Client: The target is a putative toxin-antitoxin system toxin component of the PIN family, from bacteria.

Target sequence: MRVVLDTNVLLSGLMAPEGTPGRILAAWFEARFDVVMSIEQLAEIGRVLGYPKIHRKLKWDEQRIEQFIRQLYLRAEVVDLRSTSVEVPRDPQDSPILAALIASGAEALVSGDRDLLELRAKYPIQTPAEFVRRL

Starting minibinder: SARAIRTLFFFIAVDLQVLEHAPTPEDMRLAKAHVQASMRLSRAKYEGASEETLERLERETRRALHAFFRNAGADMDEAEEIYDELIAEIRQ

This is the structural model for those sequences.
Amino acid sequence: MRVVLDTNVLLSGLMAPEGTPGRILAAWFEARFDVVMSIEQLAEIGRVLGYPKIHRKLKWDEQRIEQFIRQLYLRAEVVDLRSTSVEVPRDPQDSPILAALIASGAEALVSGDRDLLELRAKYPIQTPAEFVRRL
Amino acid sequence: SARAIRTLFFFIAVDLQVLEHAPTPEDMRLAKAHVQASMRLSRAKYEGASEETLERLERETRRALHAFFRNAGADMDEAEEIYDELIAEIRQ
Repeated sequence: MRVVLDTNVLLSGLMAPEGTPGRILAAWFEARFDVVMSIEQLAEIGRVLGYPKIHRKLKWDEQRIEQFIRQLYLRAEVVDLRSTSVEVPRDPQDSPILAALIASGAEALVSGDRDLLELRAKYPIQTPAEFVRRL
Repeated sequence: SARAIRTLFFFIAVDLQVLEHAPTPEDMRLAKAHVQASMRLSRAKYEGASEETLERLERETRRALHAFFRNAGADMDEAEEIYDELIAEIRQ
């Protein structure tokens, strides 16, 4: 099963491993499902991990952040949204993870984002709570 | 499970830390091969694969880790220590 994780699901799981997002990350690292990421999403994660609020919690320096991004690259199926021929929503900047879902053909997008969940009639979007029950 | 994330994440990060230089494209290719082999082994463990299947996947994972260390010119004794810790974690 190939899945796109909302950036917030990944970050929440890293910051608070005991919750539902943390259980999802554990299942990924235990190879229970596959994760698809875009190059754009990897860049976003790298930027966000450097934010003062995140740094105060994780205490990762720039080298540690770079190593983490490389590990995500090594574990994930990585797609370049700029090289895909598949039609994506109006503006990838508005929803890069939805663009990754469409371009990759992944079976689900896991997100708690209200705006994304309103699109469930068209796209296979699940909440973290819904997804964790399938694992 | 949160403990499993930290352990697996630590071991994979340590692979790239053995490099005394920025990773080359070949370093990245071999690192990805090792990570993907370890993920296949982990999946087989969770799916209840036979001991014979697990042992085969362990050998594949070890070979991939060794290929990464040999290409990097890194310490093969350290490769064995990392491998043993990874297998112990997956098997528990």

Consultant: Every structure here is modelled, so each effect on binding is a prediction, not a measurement.

Client: The first step is I12M, in the binder's first helix. I12 rests against target Q71 and R75, with a backbone hydrogen bond to Q71. Does the mutation strengthen or weaken the complex?

Consultant: It is predicted to strengthen it, and becomes the reference, the design we build on and compare against. M12 keeps only the packing against Q71, and binder I5 loses target A26, so the contacts don't explain the gain.

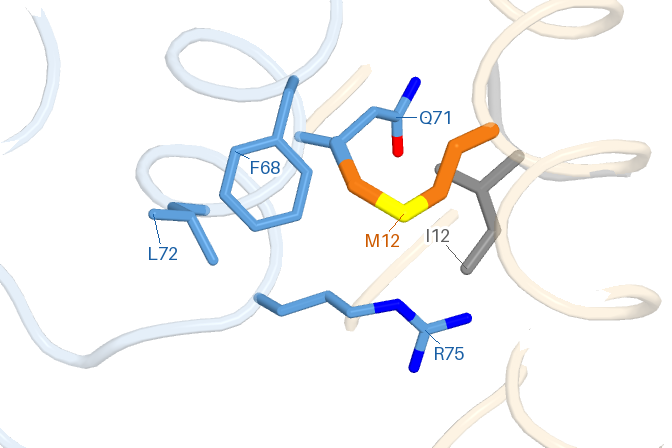
I12M near target F68, Q71, L72 and R75, with the old side chain gray, the new one orange and target residues blue. The close-ups each come from a single predicted structure, whose polar contacts are dashed; the description keeps to bonds found in a majority of the models.

Client: In the binder's second helix, Y46 touches and hydrogen-bonds to target R32. Gain, loss or no change from Y46F?

Consultant: No real change is predicted, so Y46 stays. The pose shifts, but F46 still lies against R32, suggesting that the hydroxyl is dispensable.

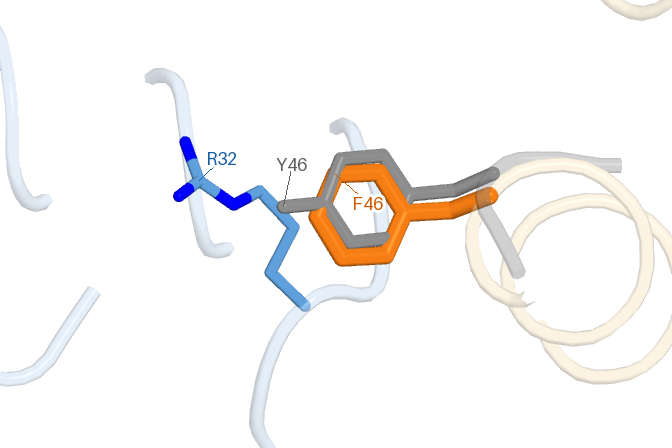
Y46F beside target R32.

Client: Binder K32, in helix 2, hydrogen-bonds to the backbone of target Y73 and A76 and leans on L74. Would K32V make the binder better?

Consultant: Probably not; it looks far worse, and no reliable binding pose emerges. Valine lacks lysine's reach and the amino group that can donate to backbone carbonyls, which likely removes an anchor.

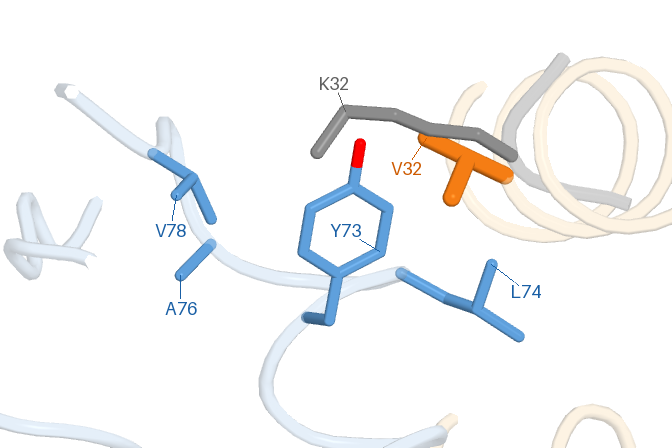
K32V laid onto the reference pose, near target Y73, L74, A76 and V78.

Client: I only have budget for variants that improve binding. Does A2L qualify? Binder A2, early in helix 1, has no steady target contact.

Consultant: It doesn't; predicted binding is flat. Leucine reaches target P17, but this contact may be too peripheral to matter.

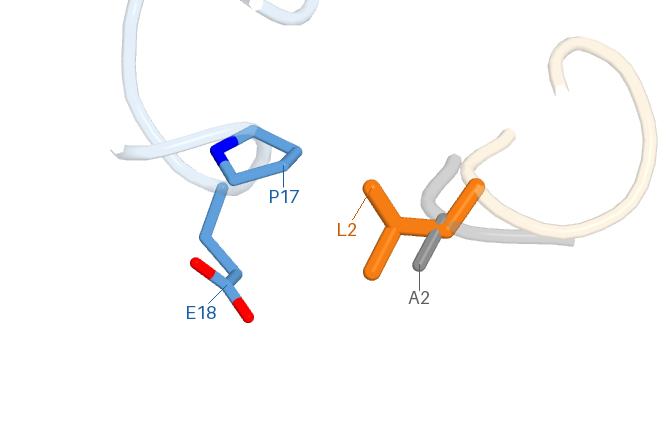
A2L near target P17 and E18.

Client: Binder R43, in helix 2, forms a salt bridge with target D34 and a hydrogen bond to the backbone of target A31. Does R43A strengthen or weaken the complex?

Consultant: It weakens it greatly in the prediction, leaving the binder's placement uncertain. Alanine can make neither interaction, so a polar anchor is probably lost.

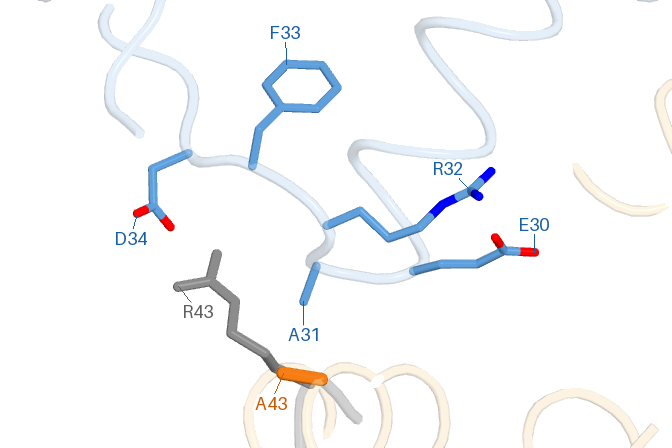
R43A near target A31, R32 and D34.

Client: Binder V35, in helix 2, sits against target L74 and R75. Gain, loss or no change from V35D?

Consultant: A predicted loss. D35 forms a salt bridge with R75 but leaves L74, the pose shifts, and binder Q36 loses its hydrogen bonds to the backbone of both. Some new helix 1 contacts appear, but they and the bridge apparently cannot repay putting a charge in a nonpolar spot.

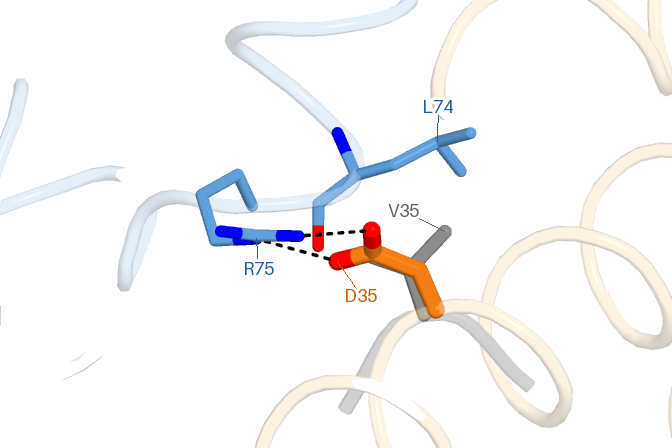
V35D beside target L74 and R75.

Client: Binder I5, in helix 1, has no consistent target contact in the reference. Would I5L make the binder better?

Consultant: Probably not; it looks unchanged. Leucine finds no lasting partner either, so the swap likely has little to act on.

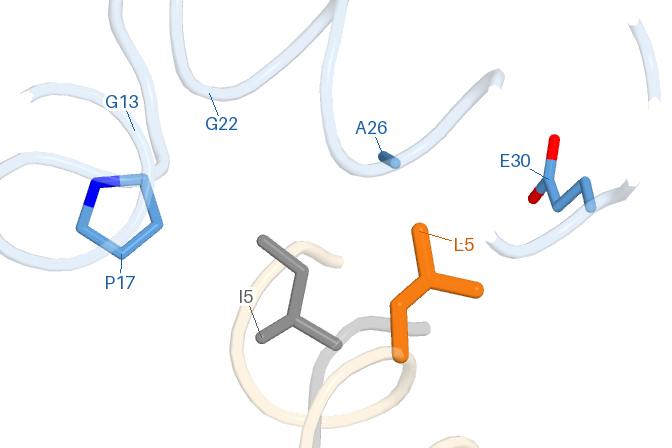
I5L near target P17, A26 and E30.

Client: Binder L8, in helix 1, touches target F29. Does L8Y earn a place in my budget?

Consultant: It doesn't; expected binding is level. Tyrosine meets the same F29, and its ring seems to add nothing over leucine.

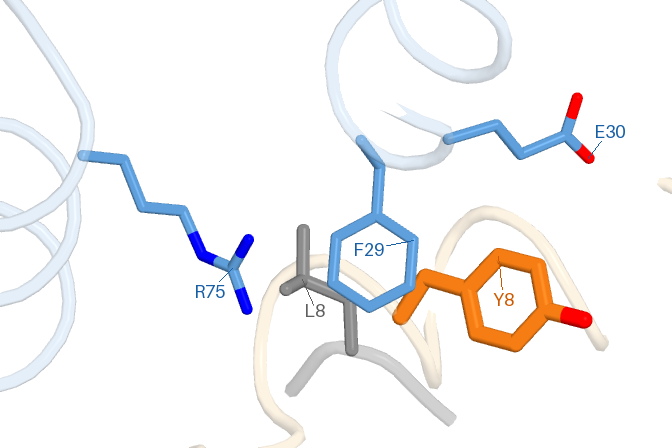
L8Y near target F29, E30 and R75.

Client: Back to binder K32, which bonds to the target backbone at Y73 and A76. Does K32T strengthen or weaken the complex?

Consultant: The prediction is a much weaker complex with no dependable pose. Threonine can donate a hydrogen bond, but is presumably too short to deliver it here.

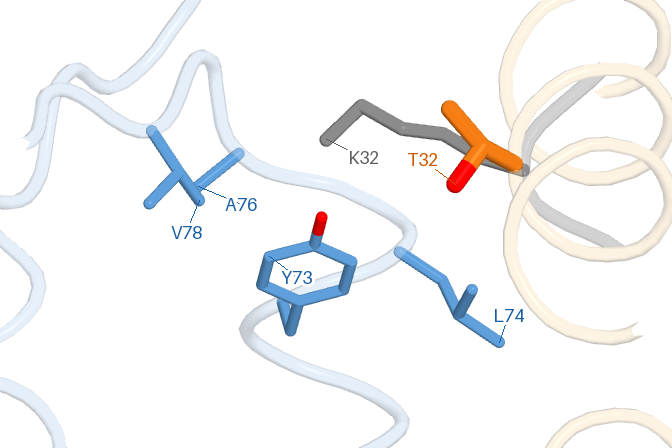
K32T laid onto the reference pose, near target Y73, L74, A76 and V78.

Client: Gain, loss or no change from V35K, replacing the binder valine that nestles against target L74 and R75?

Consultant: A large predicted loss, with no clear placement on the target. Like aspartate, lysine brings charge into a nonpolar contact, and its length and possible repulsion from R75 may add to the cost.

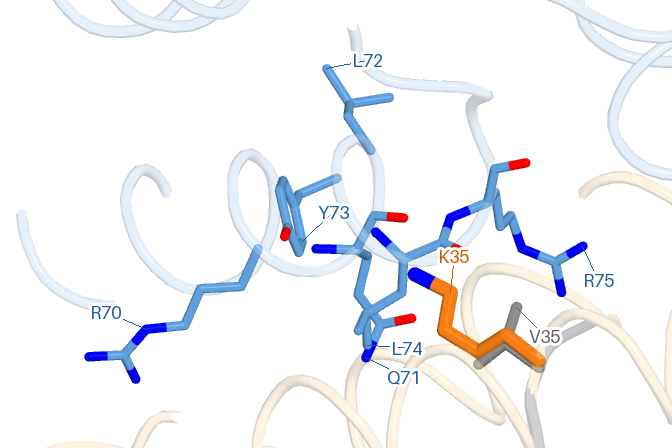
V35K laid onto the reference pose, near target Q71, L74 and R75.

Client: Binder F9, in helix 1, only grazes target R64. Would F9Y make the binder better?

Consultant: Probably, yes, and it joins I12M in the reference. Y9 now packs against R64, although binder M12 loses target Q71. A hydroxyl-bearing ring may suit the arginine's polar surroundings better.

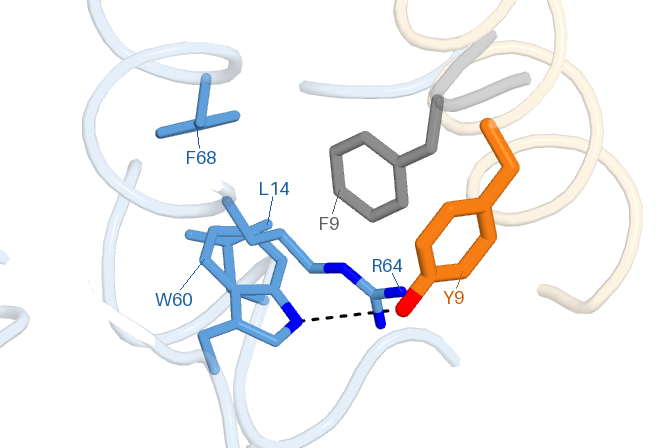
F9Y near target L14, W60, R64 and F68.

Client: K32I replaces the binder lysine that touches target L74 and bonds to the backbone nearby. Does it qualify for my budget?

Consultant: It doesn't; predicted binding drops steeply and the pose is unresolved. Isoleucine offers nonpolar surface for L74, but that apparently cannot replace lysine's hydrogen bonds.

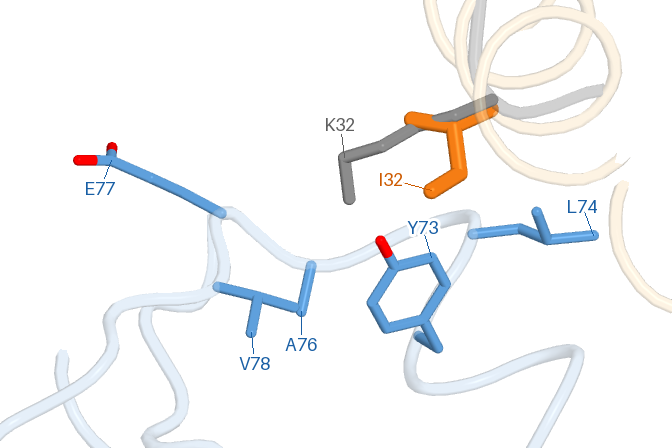
K32I laid onto the reference pose, near target Y73, L74 and A76.

Client: Binder R43 pairs with target D34 and bonds to target A31's backbone. Does R43D strengthen or weaken the complex?

Consultant: It is expected to weaken it severely, and no trustworthy pose appears. As with alanine, arginine's reach and positive charge are gone, and aspartate may also repel D34.

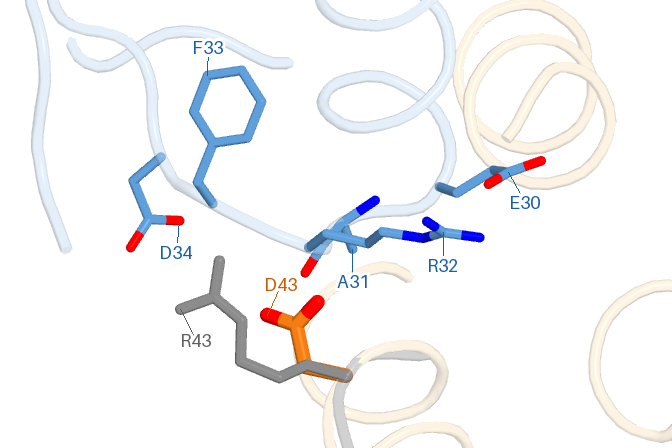
R43D laid onto the reference pose, near target A31, R32 and D34.

Client: In the binder's helix 1, L8 touches target F29, while L16 has no stable contact. Gain, loss or no change from L8M+L16A?

Consultant: A predicted gain, and both mutations enter the reference. M8 keeps F29 and adds target F68 and Q71, while A16 brushes target Q67. Binder M12 also gains F68, and binder D15 hydrogen-bonds to Q71. Flexible methionine may fit this aromatic patch better, or alanine may let the helix settle; this step cannot separate them.

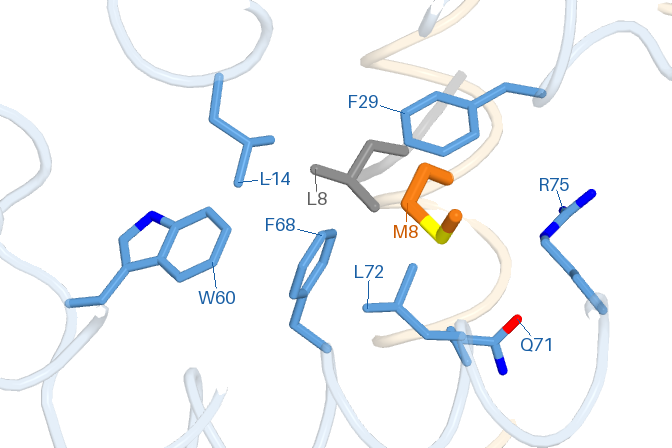
L8M near target F29, F68 and Q71.

Client: Binder F11, in helix 1, skims target Q71 and R75, and binder Y46 lies against target R32. Would F11Y+Y46D make the binder better?

Consultant: Probably not; it looks far worse. Y11 skims the same residues, but D46 sits near the like charge of target E30. Binder R3 loses its salt bridge to E30, though binder S1 gains hydrogen bonds there. Repulsion and lost ring packing are plausible causes, but neither mutation is tested alone.

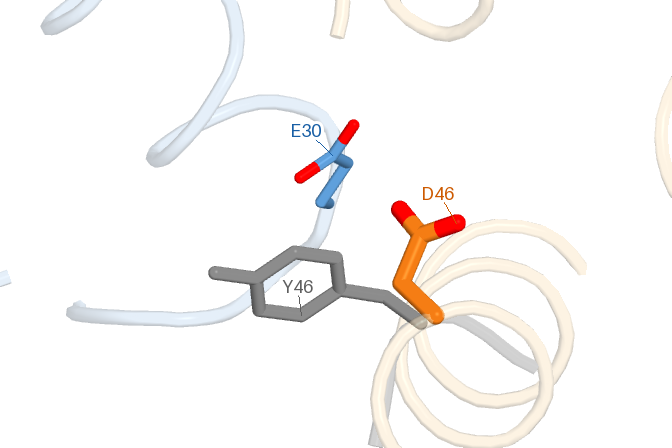
Y46D near target E30, with the old binder laid onto the new pose.

Client: In helix 2, binder M39 touches target A31 and R75, while binder R43 holds target A31 and D34. Is M39L+R43A worth my budget?

Consultant: It isn't; computed binding falls a long way. L39 keeps only R75, and A43 hardly reaches target A31, with no bridge to D34. The earlier R43A result suggests that mutation could account for the drop, leaving the effect of M39L unknown.

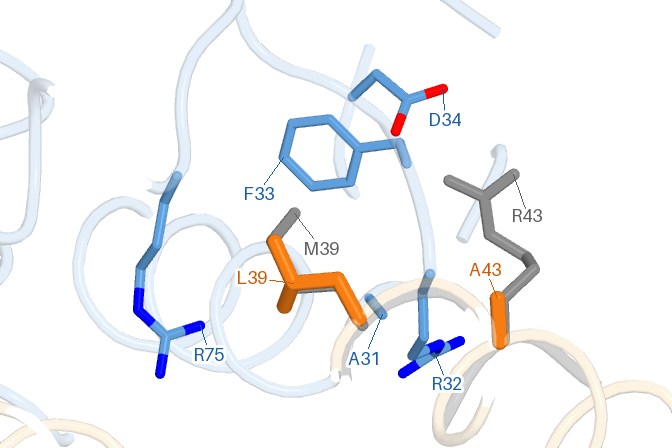
M39L+R43A near target A31, D34 and R75.

Client: Binder M12 now contacts target R64, Q67, F68 and Q71, and binder V35 still meets target L74 and R75. Does M12L+V35Q strengthen or weaken the complex?

Consultant: It weakens it sharply, by prediction, and the binder has no settled position. Branched leucine may fit less well than methionine, and glutamine brings polarity where valine seems preferred. Either or both could be responsible.

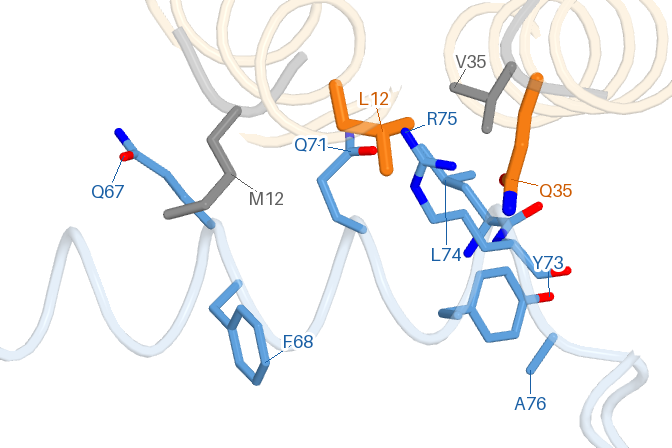
M12L+V35Q laid onto the reference pose, near target F68, Q71, L74 and R75.

Client: Binder P23, in the loop between helices 1 and 2, makes only glancing contact with target R70. Gain, loss or no change from P23K?

Consultant: A large predicted gain, making this the reference. K23 has no steady target contact, so the effect looks indirect. Binder I5, T7 and M8 gain target E18, E30 and L25, respectively, while binder A4, M8 and M12 lose target A26, F68 and R64. Replacing rigid proline may let helix 1 reseat.

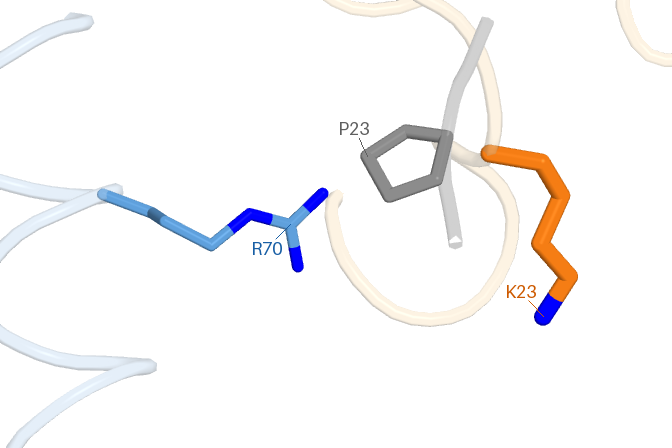
P23K near target R70.

Client: In the same loop, binder A22 hydrogen-bonds through its backbone to target R70. Would A22V make the binder better?

Consultant: Probably not; it looks unchanged, so A22 stays. Valine keeps that bond and adds packing against R70, but binder A31 loses target L74, perhaps an even trade.

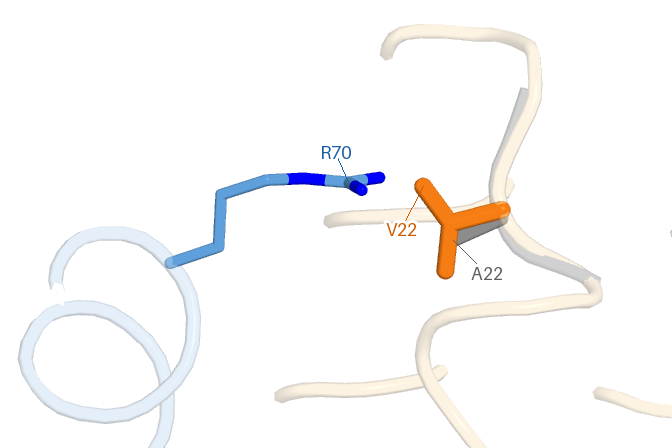
A22V beside target R70.

Client: Which design comes out best overall?

Consultant: The one carrying L8M+F9Y+I12M+L16A+P23K. It is predicted to bind far better than the start, with a confidently modelled interface.

Its sequence: SARAIRTMYFFMAVDAQVLEHAKTPEDMRLAKAHVQASMRLSRAKYEGASEETLERLERETRRALHAFFRNAGADMDEAEEIYDELIAEIRQ

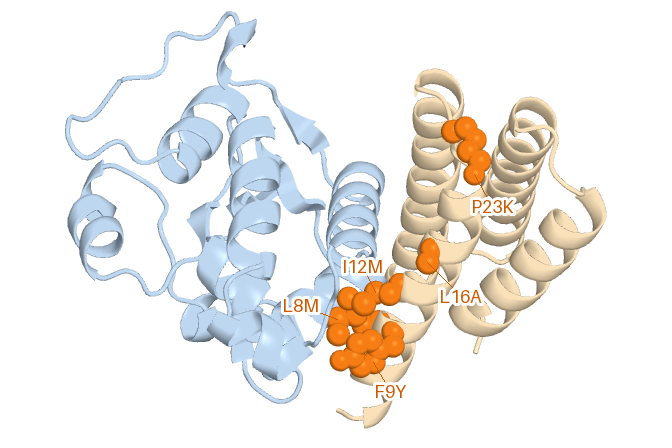
The whole final complex, with the target pale blue, the binder pale orange and side chains that differ from the start as orange spheres.

Client: What does this target want from a binder?

Consultant: The predictions favor two long, positive side chains on binder helix 2: K32 for the target backbone at Y73 and A76, and R43 for target D34. Between them, compact, nonpolar V35 rests on target L74 and R75, Q36 bonds to their backbone, and M39 covers target A31 and R75. At binder position 46, either tyrosine or phenylalanine serves against target R32.

On helix 1, they favor flexible, nonpolar M8 and M12 around target F29, with M8 tested only alongside A16. They also favor tyrosine at binder position 9 and lysine over proline at loop position 23. Binder D15 supplies polar contacts to target Q71 and R75, though it is never varied.

They argue against shortening binder K32 or R43 or putting a charge at 35, and, less certainly, against an acid at 46 near target E30. Simply adding bulk at binder position 2 or 22 brings no predicted benefit.